The surface that the binder covered on hydroxymethylpyrimidine/phosphomethylpyrimidine kinase (ThiD) from Aquifex aeolicus consisted mostly of loops, with contributions from helices and strands, and mixed charged, polar and nonpolar side chains. The binder was a nanobody (VHH) of 118 residues, numbered here sequentially rather than by an antibody scheme. All structures and effects on binding were computed, and none was tested by experiment.

Target sequence: MIALSIAGFDNSGGAGTLADIRTFKHFGIYGVAVITALAVQNTQKVYEVFPIPPDVVKEELKAIFEDFPIKGVKIGMLANKEIAEVVYETLKSKKTNFIVLDPVFRSKSGRELLSEEGVEFLKSEFIKIVDLITPNVPEAEILCGEEIKSLEDVKNCAQKIYSLGAKSVLIKGGHLKGNYAIDILYDGKSFYEFKAPKIAGKTPRGTGCVYSSAILANYLRHKDLIKAIKTAKDFITEAIKNSKKLGKGYEIMDF

Starting nanobody: EVQLVESGGRLVRTGGSLRLSCAASGSTFSDYAMGWFRQAPGKEREVVALIYRSGGSTWHADFVKGRFTISRDNAKNTVYLQMNSLKPEDTAVYYCARDYSGYLFDYWGQGTQVTVSS

Each candidate was made from, and compared with, the running best. At first this was the starting nanobody, which could not be placed reliably on the target.

## Candidate 1

The variant carrying Y52F and G56Y in CDR2 and Y103E in CDR3 lost predicted binding strength against the running best. Neither molecule had a dependable modelled position, so no contacts could explain the loss. The substitutions were discarded.

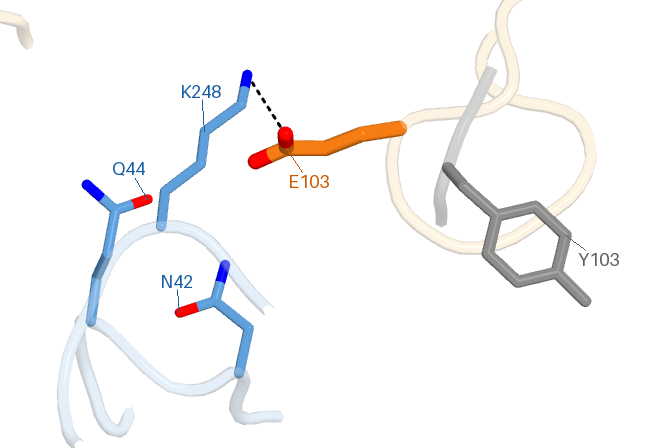
Y103E near target N42, Q44 and K248, with the old binder laid onto the new pose (old side chain gray, new one orange, target residues blue). Only one of the repeated predictions is pictured each time, with dashes for its possible hydrogen bonds; the text counts only contacts that most of the models share.

## Candidate 2

With T28R in CDR1 and R98A, Y100W and S101E in CDR3, the running best was predicted to be far outperformed. The binder now adopted a defined pose. Its W100 lay against target K108 and P138 and made a backbone hydrogen bond to N136, while its E101 formed a salt bridge with target K172. Binder A98 made no lasting contact, and R28 sat near the similarly charged target R106.

A less positive CDR3 plausibly suited this lysine-rich region, although no single substitution could be credited. All four were carried forward.

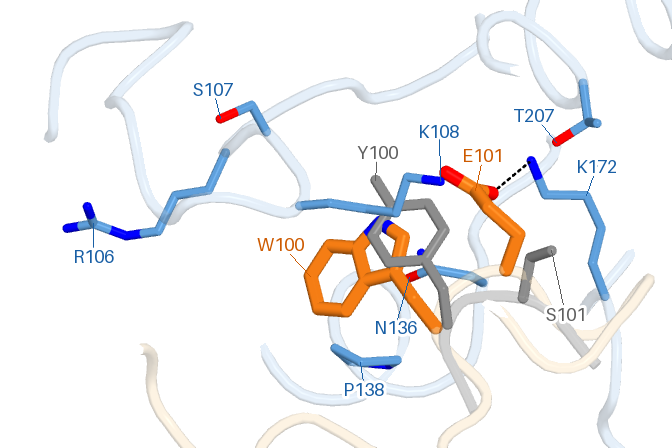
Y100W and S101E among target residues including K108, N136, P138 and K172.

## Candidate 3

As long as W59S, W100Q, G102D and Y103D were included, the binder was expected to underperform the running best by a wide margin. Three aromatic contacts had been removed: binder W59 with target K177 and G178, W100 with target K108 and P138, and Y103 with target K172, T207, Y211 and I240. The smaller, polar replacements probably could not cover these surfaces, and no reliable pose remained. The set was rejected.

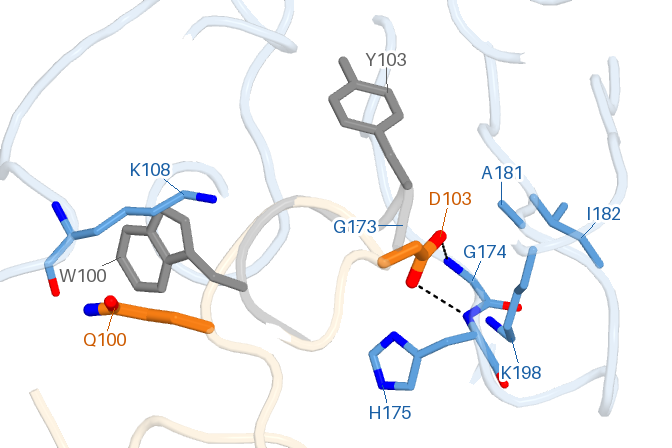
Y103D and W100Q with target residues including K108, H175, A181 and K198.

## Candidate 4

For the L50F, G55E and L104M variant, expected binding was far weaker than the running best's. Binder L50 had rested on target L176 and K177, G55 had grazed target K149, and L104 had met target T203 and I240. The variant could no longer be placed with confidence, perhaps because the new side chains fitted these spaces poorly, and it was set aside.

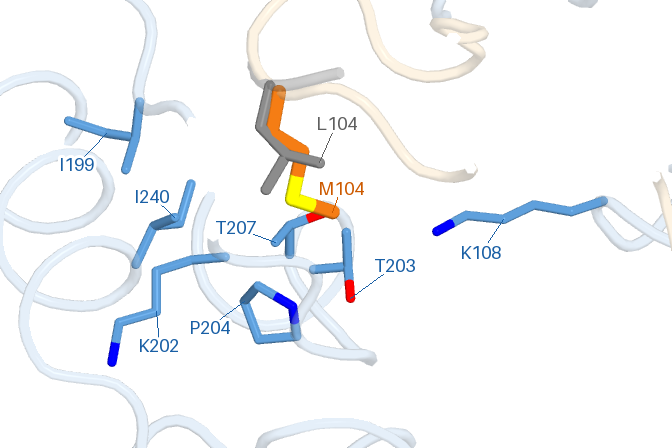
L104M with target residues including T203, P204, T207 and I240.

## Candidate 5

The modelled interaction of the D31E and W100Y variant lost a great deal of strength against the running best. Binder residue 31 only brushed target P138 in either form, while the smaller ring at position 100 kept P138 but lost target K108 and the hydrogen bond to N136. Those losses may have contributed, but the two substitutions could not be separated. Neither was kept.

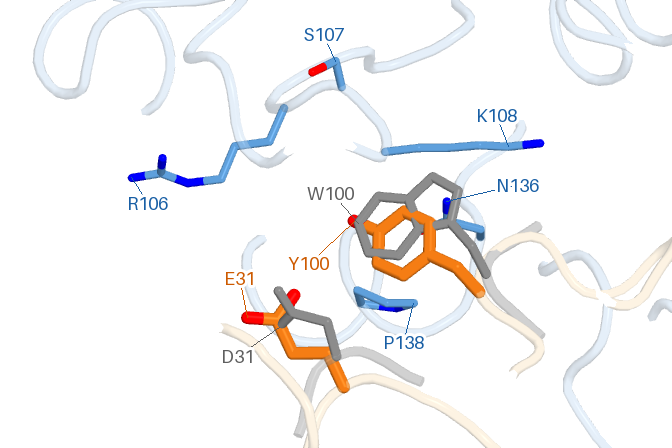
W100Y and D31E beside target R106, S107, K108, N136 and P138.

## Candidate 6

Once S57D, W100Y, Y103W and L104F were introduced, the running best was outperformed in the prediction. Binder W103 lay against target T207, Y211, I236 and I240 and gained a main-chain hydrogen bond with I199. Binder F104 added target P204 and T207 to the leucine's contacts. Larger rings plausibly filled this fairly nonpolar patch more completely.

Binder D57 retained the main-chain bond with target K149, Y100 and E101 touched target K108, and G102 gained a backbone hydrogen bond to target K198. W100Y was thus tolerable in this company. All four substitutions entered the running best.

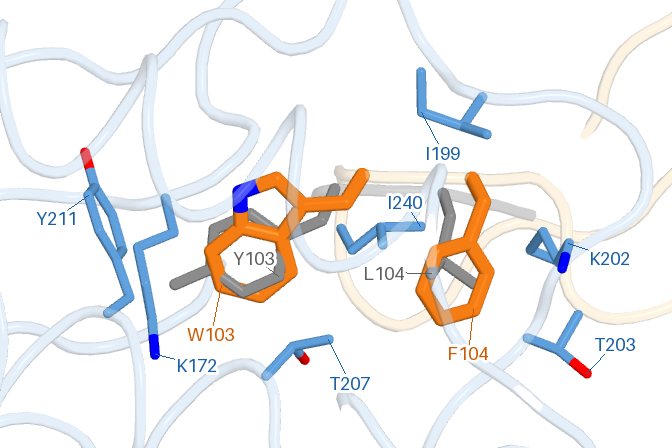
Y103W and L104F with target residues including I199, T203, T207, Y211 and I240.

## Candidate 7

With D99E and W103Y included, the binder was predicted to track the running best closely. Glutamate preserved the salt bridge with target K198, and tyrosine preserved the tryptophan's main contacts, consistent with two conservative exchanges. Binder Y100 and E101 lost contact with target K108, with no evident net cost. The running best was retained.

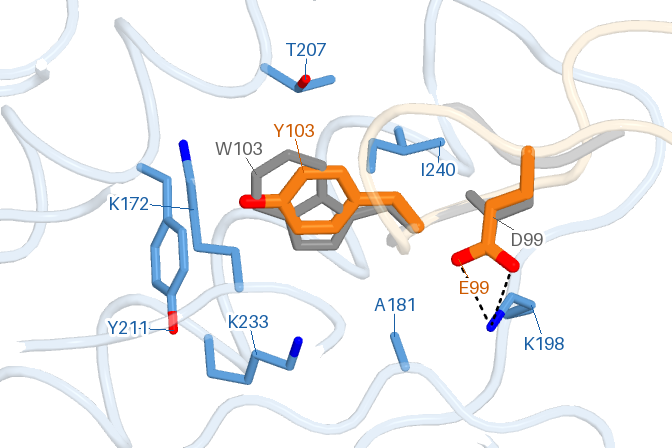
W103Y and D99E with target residues including K198, T207, Y211 and I240.

## Candidate 8

For the R28E, D57E and W103Y variant, expected binding was on par with the running best's. Binder residue 28 lost its contacts with target K108 and G110, whereas E57 gained a hydrogen bond to the backbone of target L151. Binder Y103 no longer reached target I236, and G102 lost its bond to target K198. Gains and losses may have cancelled, and the candidate was not adopted.

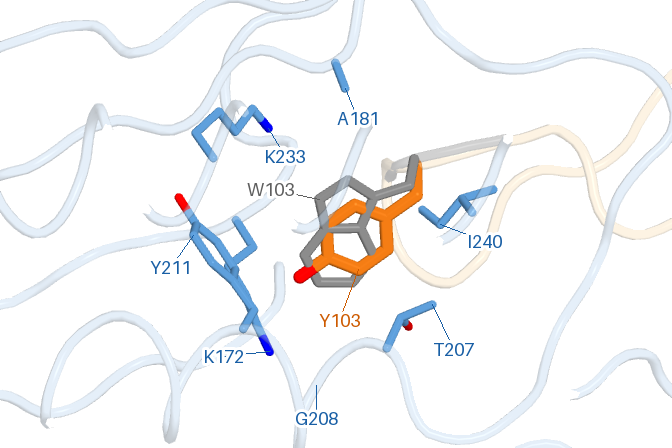
W103Y with target residues including K172, T207, Y211 and I240.

## Candidate 9

The interaction made by the G56S variant lost much of its predicted strength against the running best. Serine added a hydrogen bond to the backbone of target K149, which glycine had only skimmed. Elsewhere, however, binder R28 lost target K108 and G110, A33 lost target L176, and D31 approached the negatively charged target E141.

Glycine permits backbone shapes and close approaches that other residues resist, so a side chain here may have shifted the binder's seating. G56 was retained.

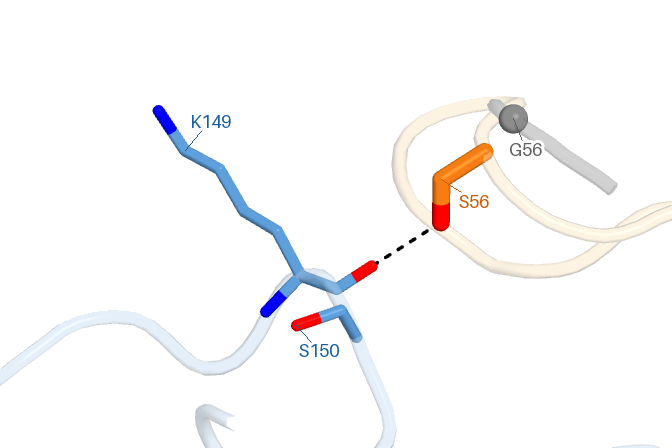
G56S beside target K149 and S150, with the old binder laid onto the new pose.

## Candidate 10

With G102A and W103Y, the running best was matched as a predicted binder of the target. Binder A102 lacked the glycine's backbone bond to target K198 and made only glancing contacts, while Y103 kept target T207, Y211 and I240 but lost I236. Binder W59 replaced A33 against target L176, possibly compensating. Neither substitution was carried forward.

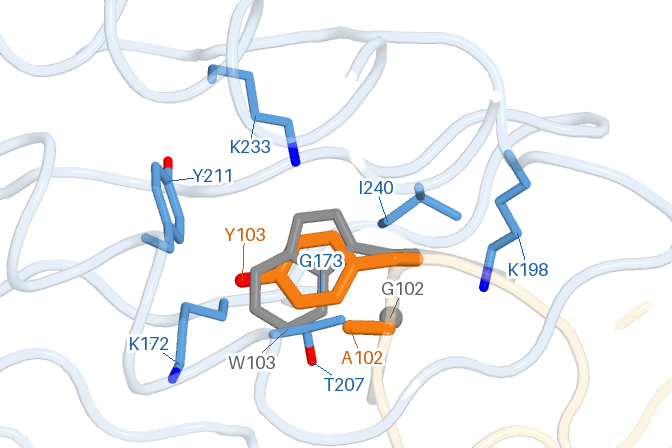
W103Y and G102A with target residues including K172, G173, K198 and Y211.

## Candidate 11

With R28E and D57E included, the binder was expected to outbind the running best slightly. Binder E28 gave up the arginine's contacts with target K108 and G110, while the longer E57 kept target K149 and S150 and reached the backbone of L151. Either that added bond or the more negative charge could have helped, and both substitutions were kept. Candidate 8 differed only in having Y103, suggesting a small advantage for tryptophan over tyrosine.

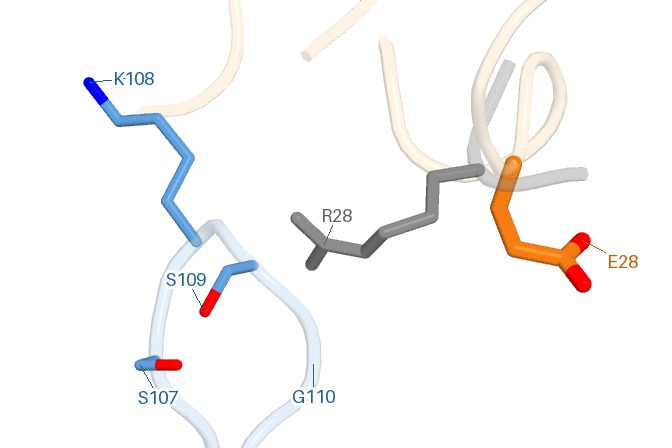
R28E near target S107, K108, S109 and G110.

## Candidate 12

For the D31I variant, computed binding was level with the running best's. Aspartate had scarcely reached target P138, whereas isoleucine lay against target K108. Binder E1 gained a salt bridge with target R205 and S27 engaged target S109, while W103 lost target K233. The contacts did not explain why these additions brought no benefit, and D31 stayed.

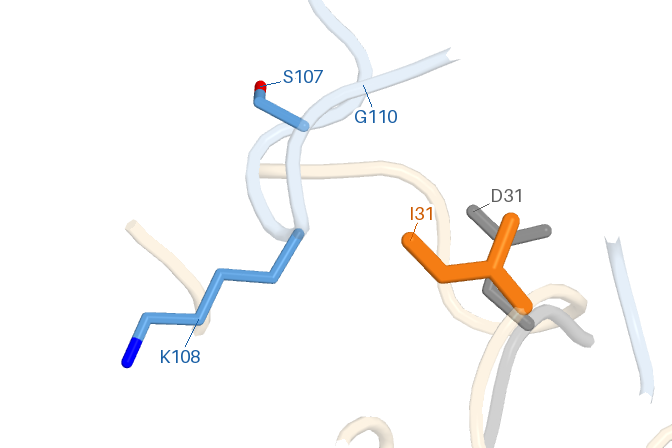
D31I near target S107, K108 and G110.

## Candidate 13

The modelled interaction of the S30D and W103F variant kept the strength of the running best. Binder residue 30 had no persistent target contact in either form. Phenylalanine lost the hydrogen bond to target T207 and exchanged K233 for K172, but still lay against T207, Y211, I236 and I240, which probably sufficed. The pair was not adopted.

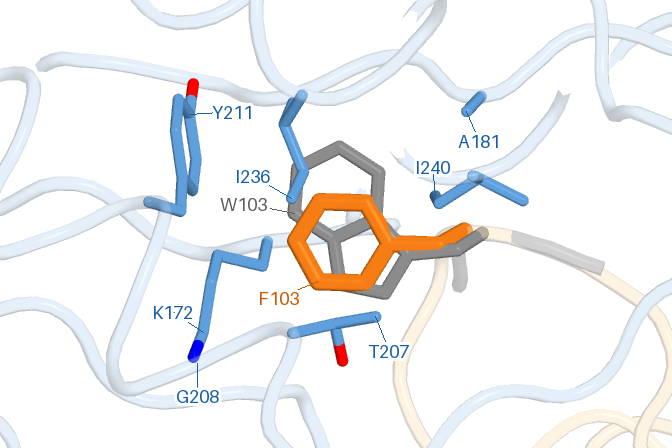
W103F with target residues including T207, Y211, I236 and I240.

## Candidate 14

With W103F alone, the running best was predicted to be slightly outperformed. The ring made the same contacts as in candidate 13, and hydrogen bonds from binder residues 103 and 102 to target T207 and K198, respectively, were again lost. Nonpolar fit therefore seemed to matter more than those bonds. The comparison also implied a small cost for S30D, unexplained by any contact. W103F was kept.

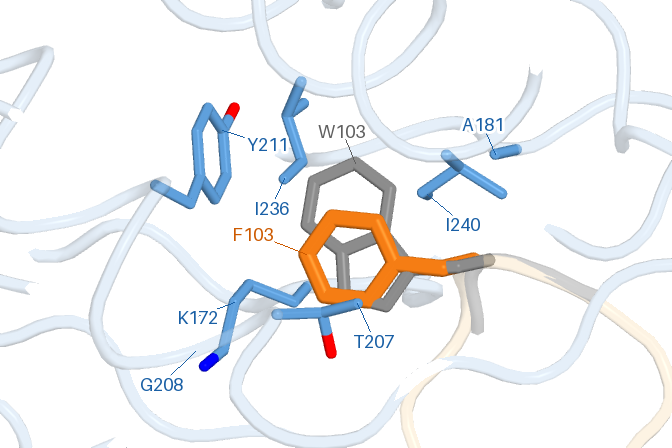
W103F with target residues including K172, T207, Y211, I236 and I240.

## What the predictions favored

Candidate 14 was the best design overall, with a confidently modelled interface and far stronger predicted binding than the start. It carried T28E, S57E, R98A, S101E, Y103F and L104F.

Final nanobody: EVQLVESGGRLVRTGGSLRLSCAASGSEFSDYAMGWFRQAPGKEREVVALIYRSGGETWHADFVKGRFTISRDNAKNTVYLQMNSLKPEDTAVYYCAADYEGFFFDYWGQGTQVTVSS

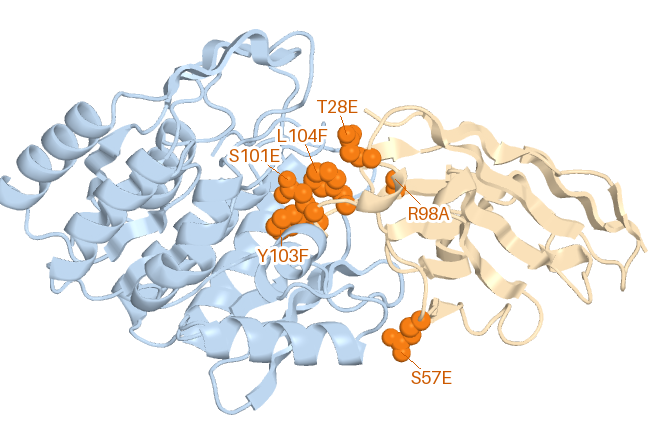
The final complex, with the target pale blue, the binder pale orange and side chains that differ from the start as orange spheres.

The predictions favored aromatic residues at binder positions 103 and 104, covering the target patch around T207, Y211, I236 and I240. At 103, phenylalanine narrowly led tryptophan, with tyrosine close behind. Binder Y100 rested on target K108 and P138, where tryptophan had also served, and the acidic D99 and D106 paired with target K198 and K108. Binder A98 and E101 arrived with the largest gain, though neither was tested alone.

CDR2 supplied the other main contact area. Binder L50, Y52 and W59 offered nonpolar or aromatic surfaces to target L176 through G178, R53 paired with target E141, and E57 bonded to the target backbone at K149 and L151.

The clearest change to avoid was serine in place of binder G56. The predictions also disfavored acidic residues at 103, small polar replacements for the interface aromatics, L50F with G55E and L104M, and D31E with W100Y, although all were seen only in combinations. Overall, they favored well-fitted rings flanked by acidic side chains, and an extra hydrogen bond was no assurance of improvement.